The target is a tumor necrosis factor ligand superfamily member 11-like protein from Clupeocephala.

Target sequence: MRPNTACLLPVSNLFQTDSVTALKNNSEAVIKETLLSERLTHDNEKKHRQSTPAAHLPIKPSRQTQRVVRATLLHWNPDQGHLSHFGYRDGRILVQKPGLYYIYAKTCFRHYEGLETYAGSGPGSSDGGVQLIQYVHQQRFSQSATSSSPVLMKTGSTRVWRRGDYHMCCQQQGGVFSLRPGDALFVSVSNSWMLDPEAEGSYFGAFRISK

Starting nanobody, numbered sequentially rather than by an antibody scheme: EVQLLESGGGEVQPGGSLRLSCAASGFTFSNYKMSWYRQAPGKQREWVSTINAFGAIKYAESVKGRFTISRDNAKNTLYLQMSSLRAEDTAVYYCAAVEELDIVESGDDIGTTPYWGQGTLVTVKP

A model of the two together, with the target as the first chain:
């Protein structure tokens, strides 16, 4: 098994048209469902309180990103995704219900011409690589006078990209974790300026498996 | 300069109510975990309640059901509504603030010393 195979396959073979069509049809169905639910507001409020906690948020495009190598916090788009029994603030998914959760994140990076500051082909770079690392964090609610945000999971690789080539490298991870009300979840990535801004390519979510 | 100014203390009869306020300045209030502590004469300072930057709340068992913590981020103010007050609630009450939101970029959680107010005295008369 080659150590770099997770990021070498071109994304162009993935199915774009079907995904966009399904999303558009889902949006129209959701609008219809919302309008019908307003006519039955009392019952809809009861049904919503009984639904399973779930979040799925596409990435919020970054317009201006300094070429910072160290990991930085990512922001997501709750209006373009699903958010039930979770809050959202400043890149964080806010846990409201206790239980055992599956938590997942996917981030895709692109290489463009003119990104040679990270290519590592210069005389001072022995590896010549760019670190593409995704961290998923938990910020636990604590009465302590200090705070901490331990890393729940990380994935990634170091990449050496040739001048003039176009590549896309996606990383996805997930795991099962116990969460409590007041916890927050967030994602940071190294070299966040290289993130693909397409909403379908990068997402962050969680859903409750059991109480 | 960071400042925390408590107010609303005073004398009250057993079973009475008081509302404490803590006005904050010199930092981005909404990014901070806020807490109440109290210290009775001759005793160690004890934790009373905390509300974090996301609105999650915890209480010490001794005040649960009688005290309510809240915050108003638009007014940079922390509150403690105290009811069913007892003689053992007599203490100087302090607010404390510790930053929660802006530490992420380094990835390291270097211990942050909390800021403290000067305190406000609550006296429950026997």
């Amino acid at each position: 098994m080659r150590p770099n195979t997770a990021c070498l396959l071109p994304v162009s073979n993935l199915f774009q048209t079907d995904s966009v069509t399904a999303l558009k049809n889902n949006s129209e169905a959701v609008i219809k469902e919302t309008l019908l639910s307003e006519r039955l507001t009392h019952d809809n409020e009861k049904k919503h309180r009984q639904s399973t906690p779930a979040a799925h948020l596409p990435i919020k495009p970054s317009r201006q990103t300094q070429r910072v190598v160290r990991a930085t916090l990512l922001h997501w788009n709750p209006d373009q995704g699903h958010l039930s029994h979770f809050g959202y603030r400043d890149g964080r998914i806010l846990v409201q219900k206790p239980g055992l959760y599956y938590i997942y994140a996917k981030t895709c990076f692109r290489h463009y011409e003119g990104l040679e500051t990270y290519a590592g082909s210069g005389p001072g770079s022995s590896d010549g690589g760019v670190q593409l690392i995704q961290y998923v964090h938990q910020q636990r609610f604590s009465q302590s006078a200090t705070s901490s945000s331990p890393v729940l999971m990380k994935t990634g690789s170091t990449r050496v990209w040739r001048r003039g080539d176009y590549h896309m490298c996606c990383q996805q991870q997930g795991g099962v974790f116990s969460l409590r009300p007041g916890d927050a979840l967030f994602v940071s990535v190294s070299n966040s300026w290289m993130l693909d801004p397409e909403a379908e390519g990068s997402y962050f979510g969680a859903f409750r498996i059991s109480k | 300069e960071v400042q925390l100014l408590e107010s609303g203390g005073g004398e009250v009869q057993p079973g009475g109510s008081l509302r404490l306020s803590c006005a904050a300045s010199g930092f981005t209030f909404s990014n901070y975990k806020m807490s109440w502590y109290r210290q009775a004469p001759g005793k160690q300072r004890e934790w009373v309640s905390t509300i974090n930057a996301f609105g999650a709340i915890k209480y010490a068992e001794s005040v649960k059901g009688r005290f309510t913590i809240s915050r108003d981020n638009a007014k940079n103010t922390l509150y403690l509504q105290m009811s069913s007050l007892r003689a053992e609630d007599t203490a100087v009450y302090y607010c404390a603030a510790v930053e929660e939101l802006d530490i992420v970029e380094s990835g390291d959680d270097i211990g942050t010393t909390p800021y403290w107010g000067q305190g406000t005295l609550v006296t429950v008369k026997p």

Every structure and change in binding described here is computed, not measured.

## N52W in CDR2

How would binding shift if the nanobody took on N52W? It would likely weaken sharply. N52 rests against the target's F141 and hydrogen-bonds to the backbone of its G182. With tryptophan, no reliable complex emerges, perhaps because the large ring cannot fit there.

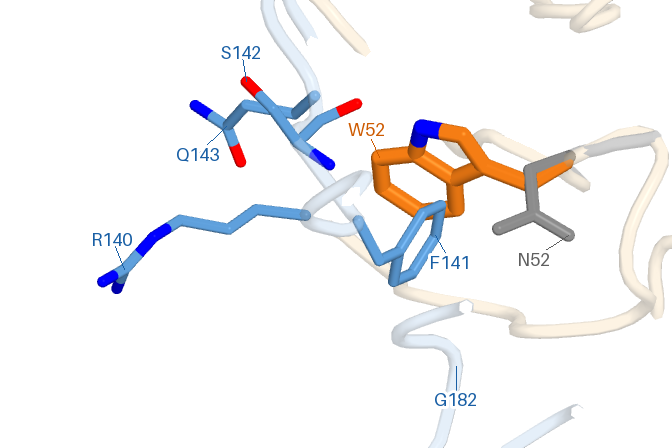
N52W overlaid on the earlier pose near target F141 and G182, with the old side chain gray, the new one orange and target residues blue. The close-ups each come from a single predicted structure, whose polar contacts are dashed; the text counts only contacts that most of the models share.

## F54L in CDR2

Is binding preserved in the F54L mutant? Yes, essentially, in the prediction. Phenylalanine lies against target R92, L94, Q139 and A184, while leucine meets R89, R92 and L94, and some CDR3 contacts rearrange. An aromatic ring seems optional here. The starting sequence remains the template, the best design so far.

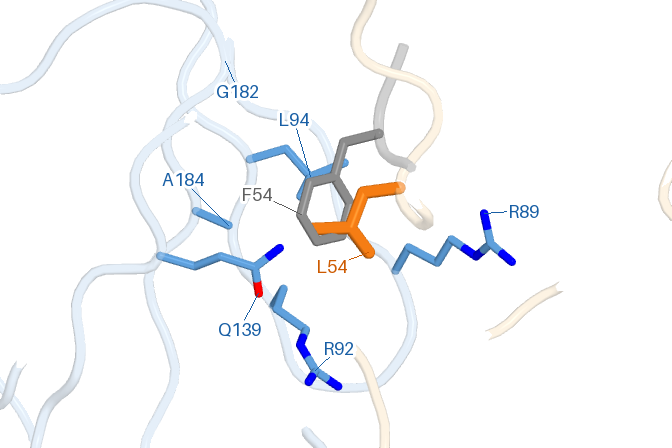
F54L beside target R89, R92 and L94.

## L101V in CDR3

Does L101V tend to improve or spoil binding? It is predicted to improve it, and the mutant becomes the template. Leucine leans on target R92, whereas valine sits against target D90, and the binder's backbone at 100 and 101 now hydrogen-bonds to R92. The shorter side chain may let the arginine reach the loop.

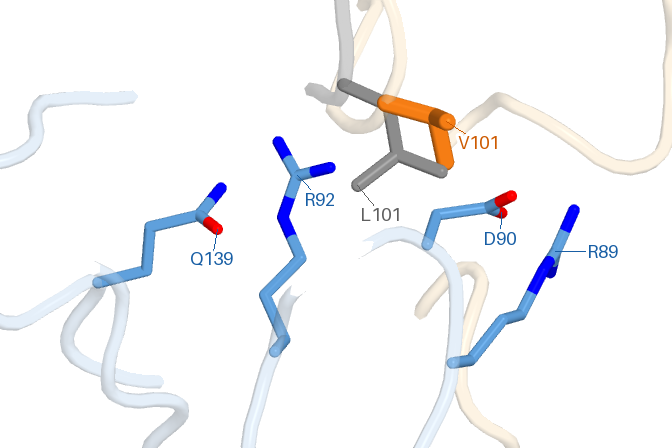
L101V with target D90, R92 and Q139.

## D102G in CDR3

What would D102G do to binding? It would probably weaken it, so D102 stays. The aspartate has no lasting target contact, and glycine only grazes target R92. Although contacts form elsewhere, the binder's V101 loses its backbone hydrogen bond to R92, suggesting that glycine loosens this stretch of loop.

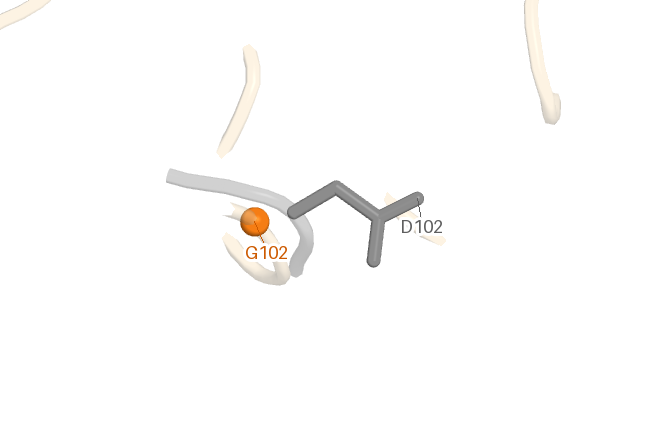
D102G, with no target residue near enough to draw.

## F54N in CDR2

Does binding survive the F54N replacement? No, predicted binding falls steeply, and F54 is kept. In the template, the ring covers target R89, R92 and L94, but the mutant cannot be placed with confidence. Since leucine is tolerated, this patch probably needs a nonpolar partner for L94 and the arginine stems.

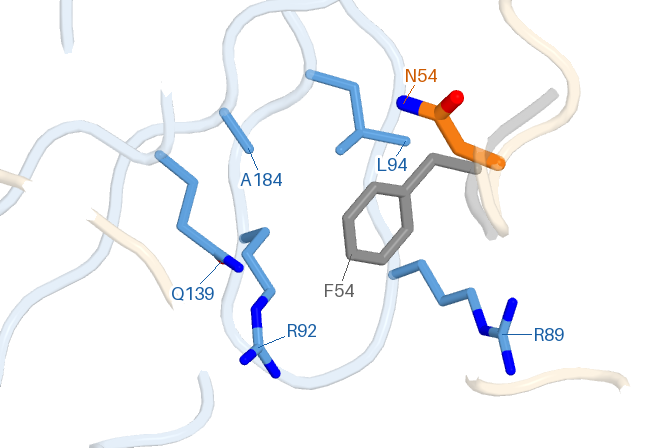
F54N overlaid on the earlier pose, near target R89, R92 and L94.

## N31D in CDR1

Is N31D likely to help or harm binding? It is predicted to do great harm, and the template stands. N31 hydrogen-bonds to target R89, so aspartate might seem a natural salt-bridge partner. Yet the mutant has no convincing bound arrangement, which the contacts do not explain.

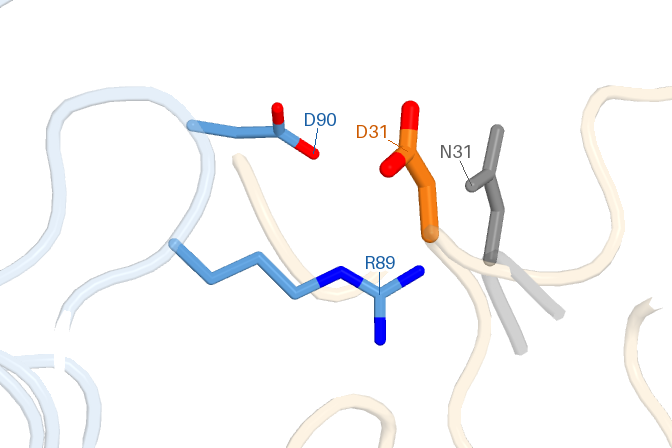
N31D beside target R89 and D90.

## E100H in CDR3

How would binding respond to E100H? It would likely be far weaker, so E100 remains. The glutamate hydrogen-bonds to target R92 and Q139 through its backbone, while the histidine mutant yields no dependable complex. Histidine has the same backbone atoms, so the cause may be altered loop shape or lost negative charge near R92.

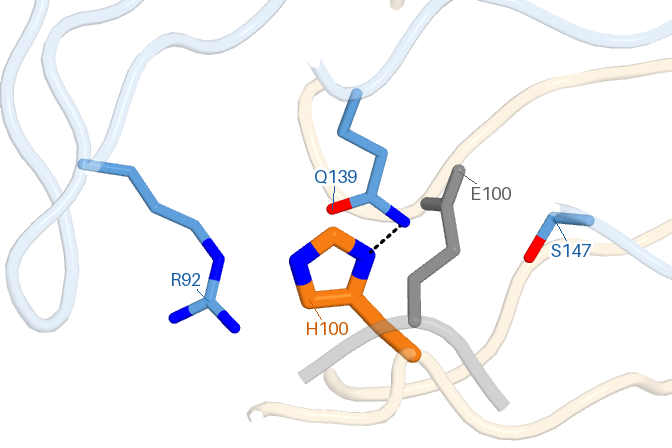
E100H with target R92, Q139 and S147.

## N52Y in CDR2

Is binding retained with N52Y? No, it is predicted to drop heavily, and N52 stays. Asparagine nestles against target F141, and with tyrosine the nanobody's placement becomes uncertain. Together with the tryptophan result, this suggests too little room for a large aromatic.

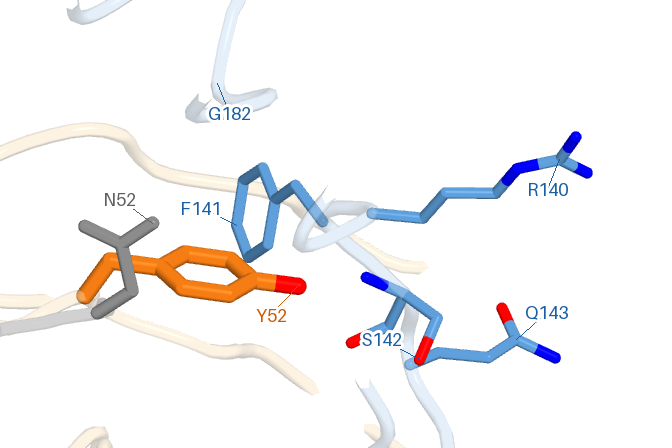
N52Y overlaid on the earlier pose, near target F141 and G182.

## A56W in CDR2

Does A56W tend to strengthen or weaken binding? It strengthens predicted binding and joins the template. Alanine touches only F141 on the target, while tryptophan keeps that contact and extends to Q96, P181 and G182. The ring apparently covers surface that a methyl group cannot reach.

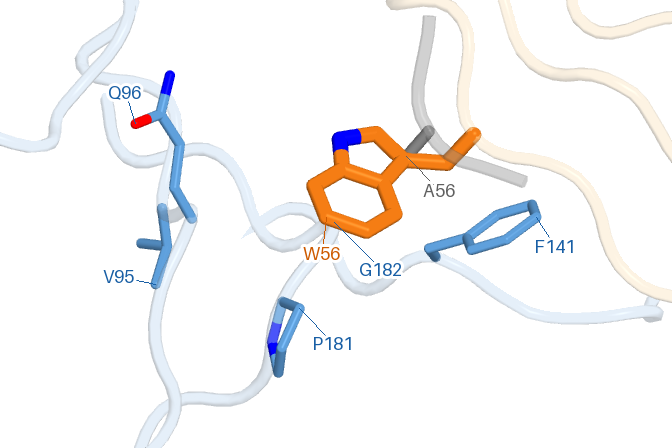
A56W among target Q96, F141, P181 and G182.

## E99L in CDR3

How would binding change with E99L? It would probably weaken, so the replacement is dropped. Both side chains merely brush target S147, but in the mutant the binder's I103 loses contact with target F186. The effect may be indirect, through the way CDR3 is held.

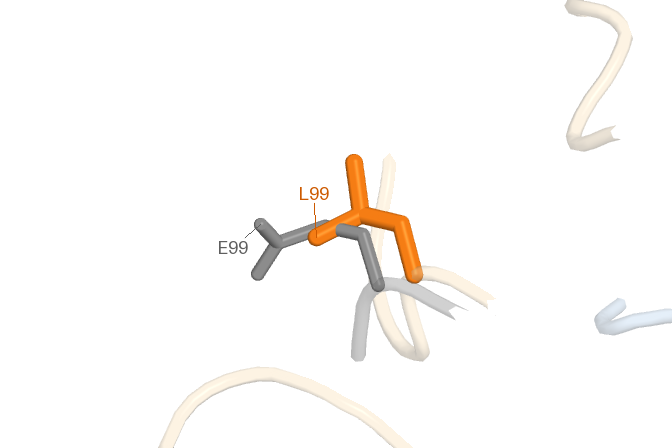
E99L, with no target residue close enough to show.

## I57V with G107M

Does binding hold up when I57V and G107M come together? No, it is predicted to be greatly reduced, and neither is kept. I57 skims target F141, and G107 lies lightly against target A71, Y135, H137 and V151. The mutant gives no trustworthy pose. Methionine could crowd the loop, but the two effects cannot be separated.

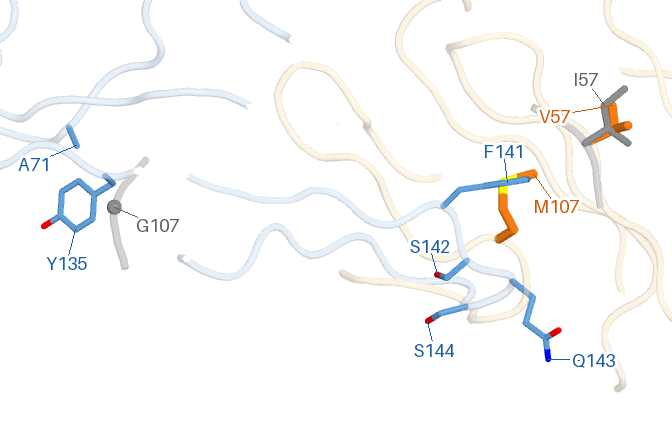
I57V and G107M overlaid on the earlier pose, with target A71, Y135 and F141.

## P114F in CDR3

Would P114F improve binding or spoil it? It is expected to spoil it badly, leaving the template unchanged. Proline sits against target A145 and T146, and with phenylalanine no clear binding mode appears. Added bulk, lost backbone rigidity or both could be responsible.

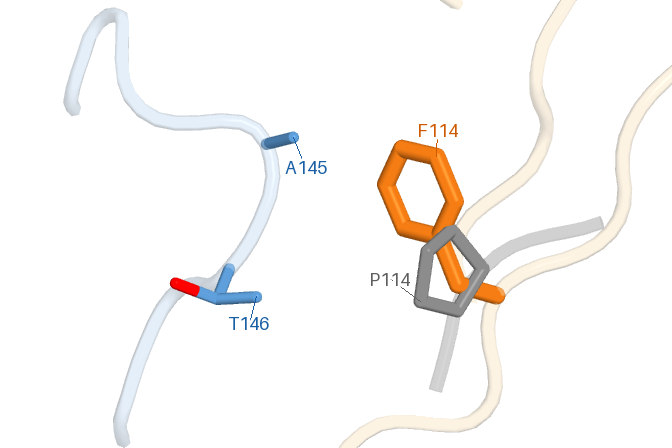
P114F beside target A145 and T146.

## G111T in CDR3

Which way would G111T move binding? It would probably strengthen it, and the replacement is carried forward. Glycine hardly reaches target S147 and S148, whereas threonine settles against target T146. The binder's N52 also regains its hydrogen bond to the target's G182 backbone. A small side chain may add contact while steadying the loop.

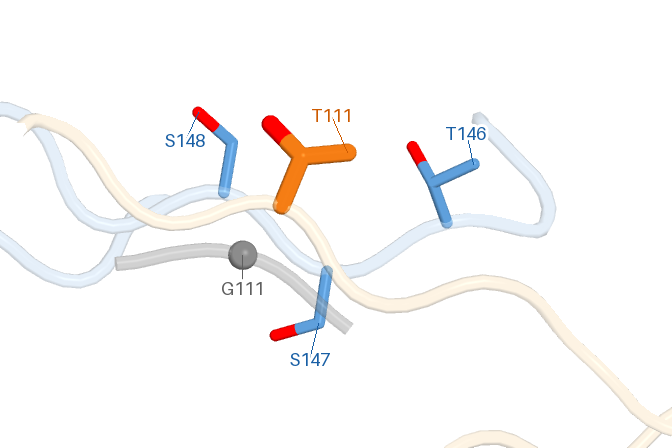
G111T alongside target T146, S147 and S148.

## W56F with K58W

Is binding preserved with both W56F and K58W? It is preserved and improved in the prediction, so both enter the template. F56 keeps target Q96, P181 and G182 but gives up F141. W58 lies against target F141 and G182, where lysine touched F141 and hydrogen-bonded to its backbone.

The binder's W47 also gains contact with F141, while its N52 loses that contact, and both N52 and K33 give up hydrogen bonding to parts of the target backbone. Aromatic packing may outweigh these losses, though neither replacement can be credited alone.

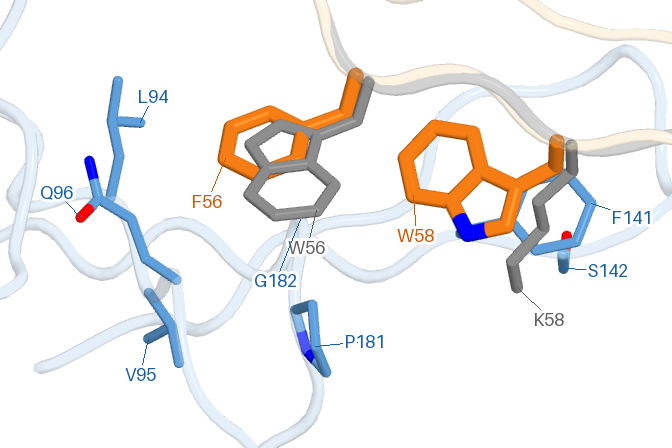
W56F and K58W with target Q96, F141, P181 and G182.

## T111N in CDR3

Does T111N help or hurt binding? It seems to do neither in the prediction, so T111 stays. In this template, threonine only brushes target T146, S147 and S148, while asparagine hydrogen-bonds to S148. Either small polar residue appears to suit this hydroxyl-rich stretch.

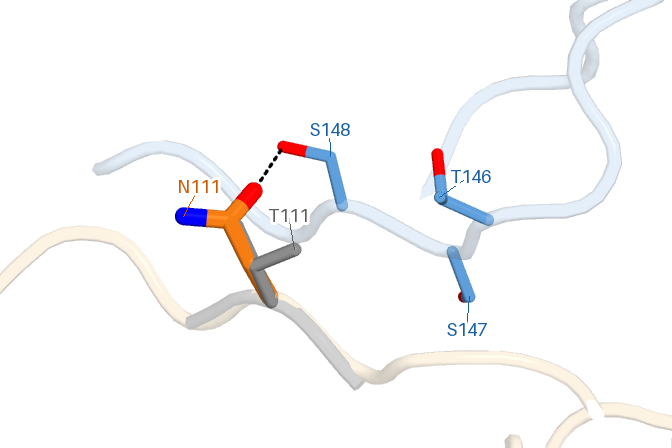
T111N alongside target T146, S147 and S148.

## W58A with T112N

How would binding shift with W58A and T112N together? It would likely weaken, and neither is adopted. Position 112 keeps its backbone hydrogen bond to target S147. A58 still touches target F141 but not G182, and the binder's W47 loses F141 as its N52 and F56 regain it. The missing tryptophan is a plausible cause, but T112N may contribute.

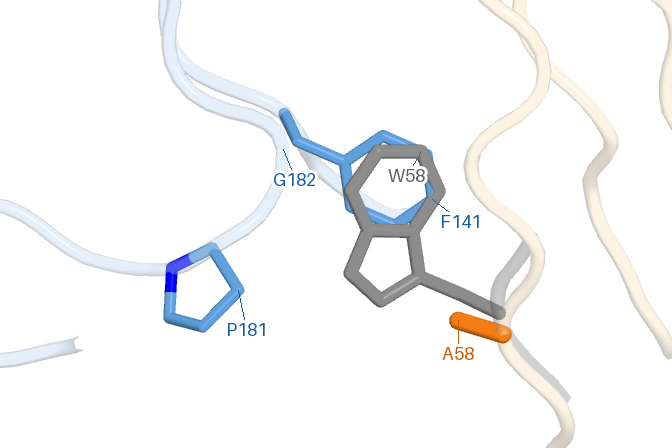
W58A near target F141, P181 and G182.

## What the predictions favor

The best design overall carries A56F, K58W, L101V and G111T relative to the start. It has a confidently modelled interface and is predicted to bind far better.

Final sequence: EVQLLESGGGEVQPGGSLRLSCAASGFTFSNYKMSWYRQAPGKQREWVSTINAFGFIWYAESVKGRFTISRDNAKNTLYLQMSSLRAEDTAVYYCAAVEEVDIVESGDDITTTPYWGQGTLVTVKP

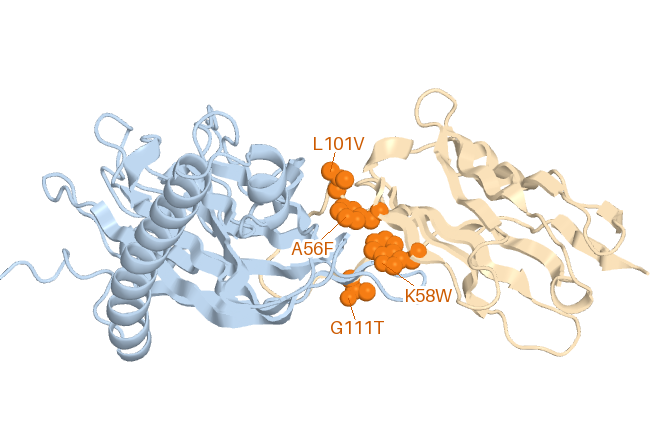
The whole final complex, with the target pale blue, the binder pale orange and side chains that differ from the start as orange spheres.

The predictions favor aromatic side chains at binder positions 56 and 58, which together with W47 cover the target's F141 and the nearby Q96, P181 and G182. Binder position 54 calls for a hydrophobe, phenylalanine or leucine, against target R89, R92 and L94.

CDR3 relies heavily on backbone hydrogen bonds, from binder positions 100 and 101 to target R92, and from 110 and 112 to target S149 and S147, while its I103 and I110 cover target F186. Valine is favored over leucine at 101, and a small polar residue over glycine at 111.

The predictions argue against large aromatics at binder positions 52 and 114, asparagine at 54, aspartate at 31, and the I57V and G107M pairing. They also favor keeping the binder's acidic E99, E100 and D102, since the replacement tried at each lowers predicted binding, even where the side chain scarcely meets the target.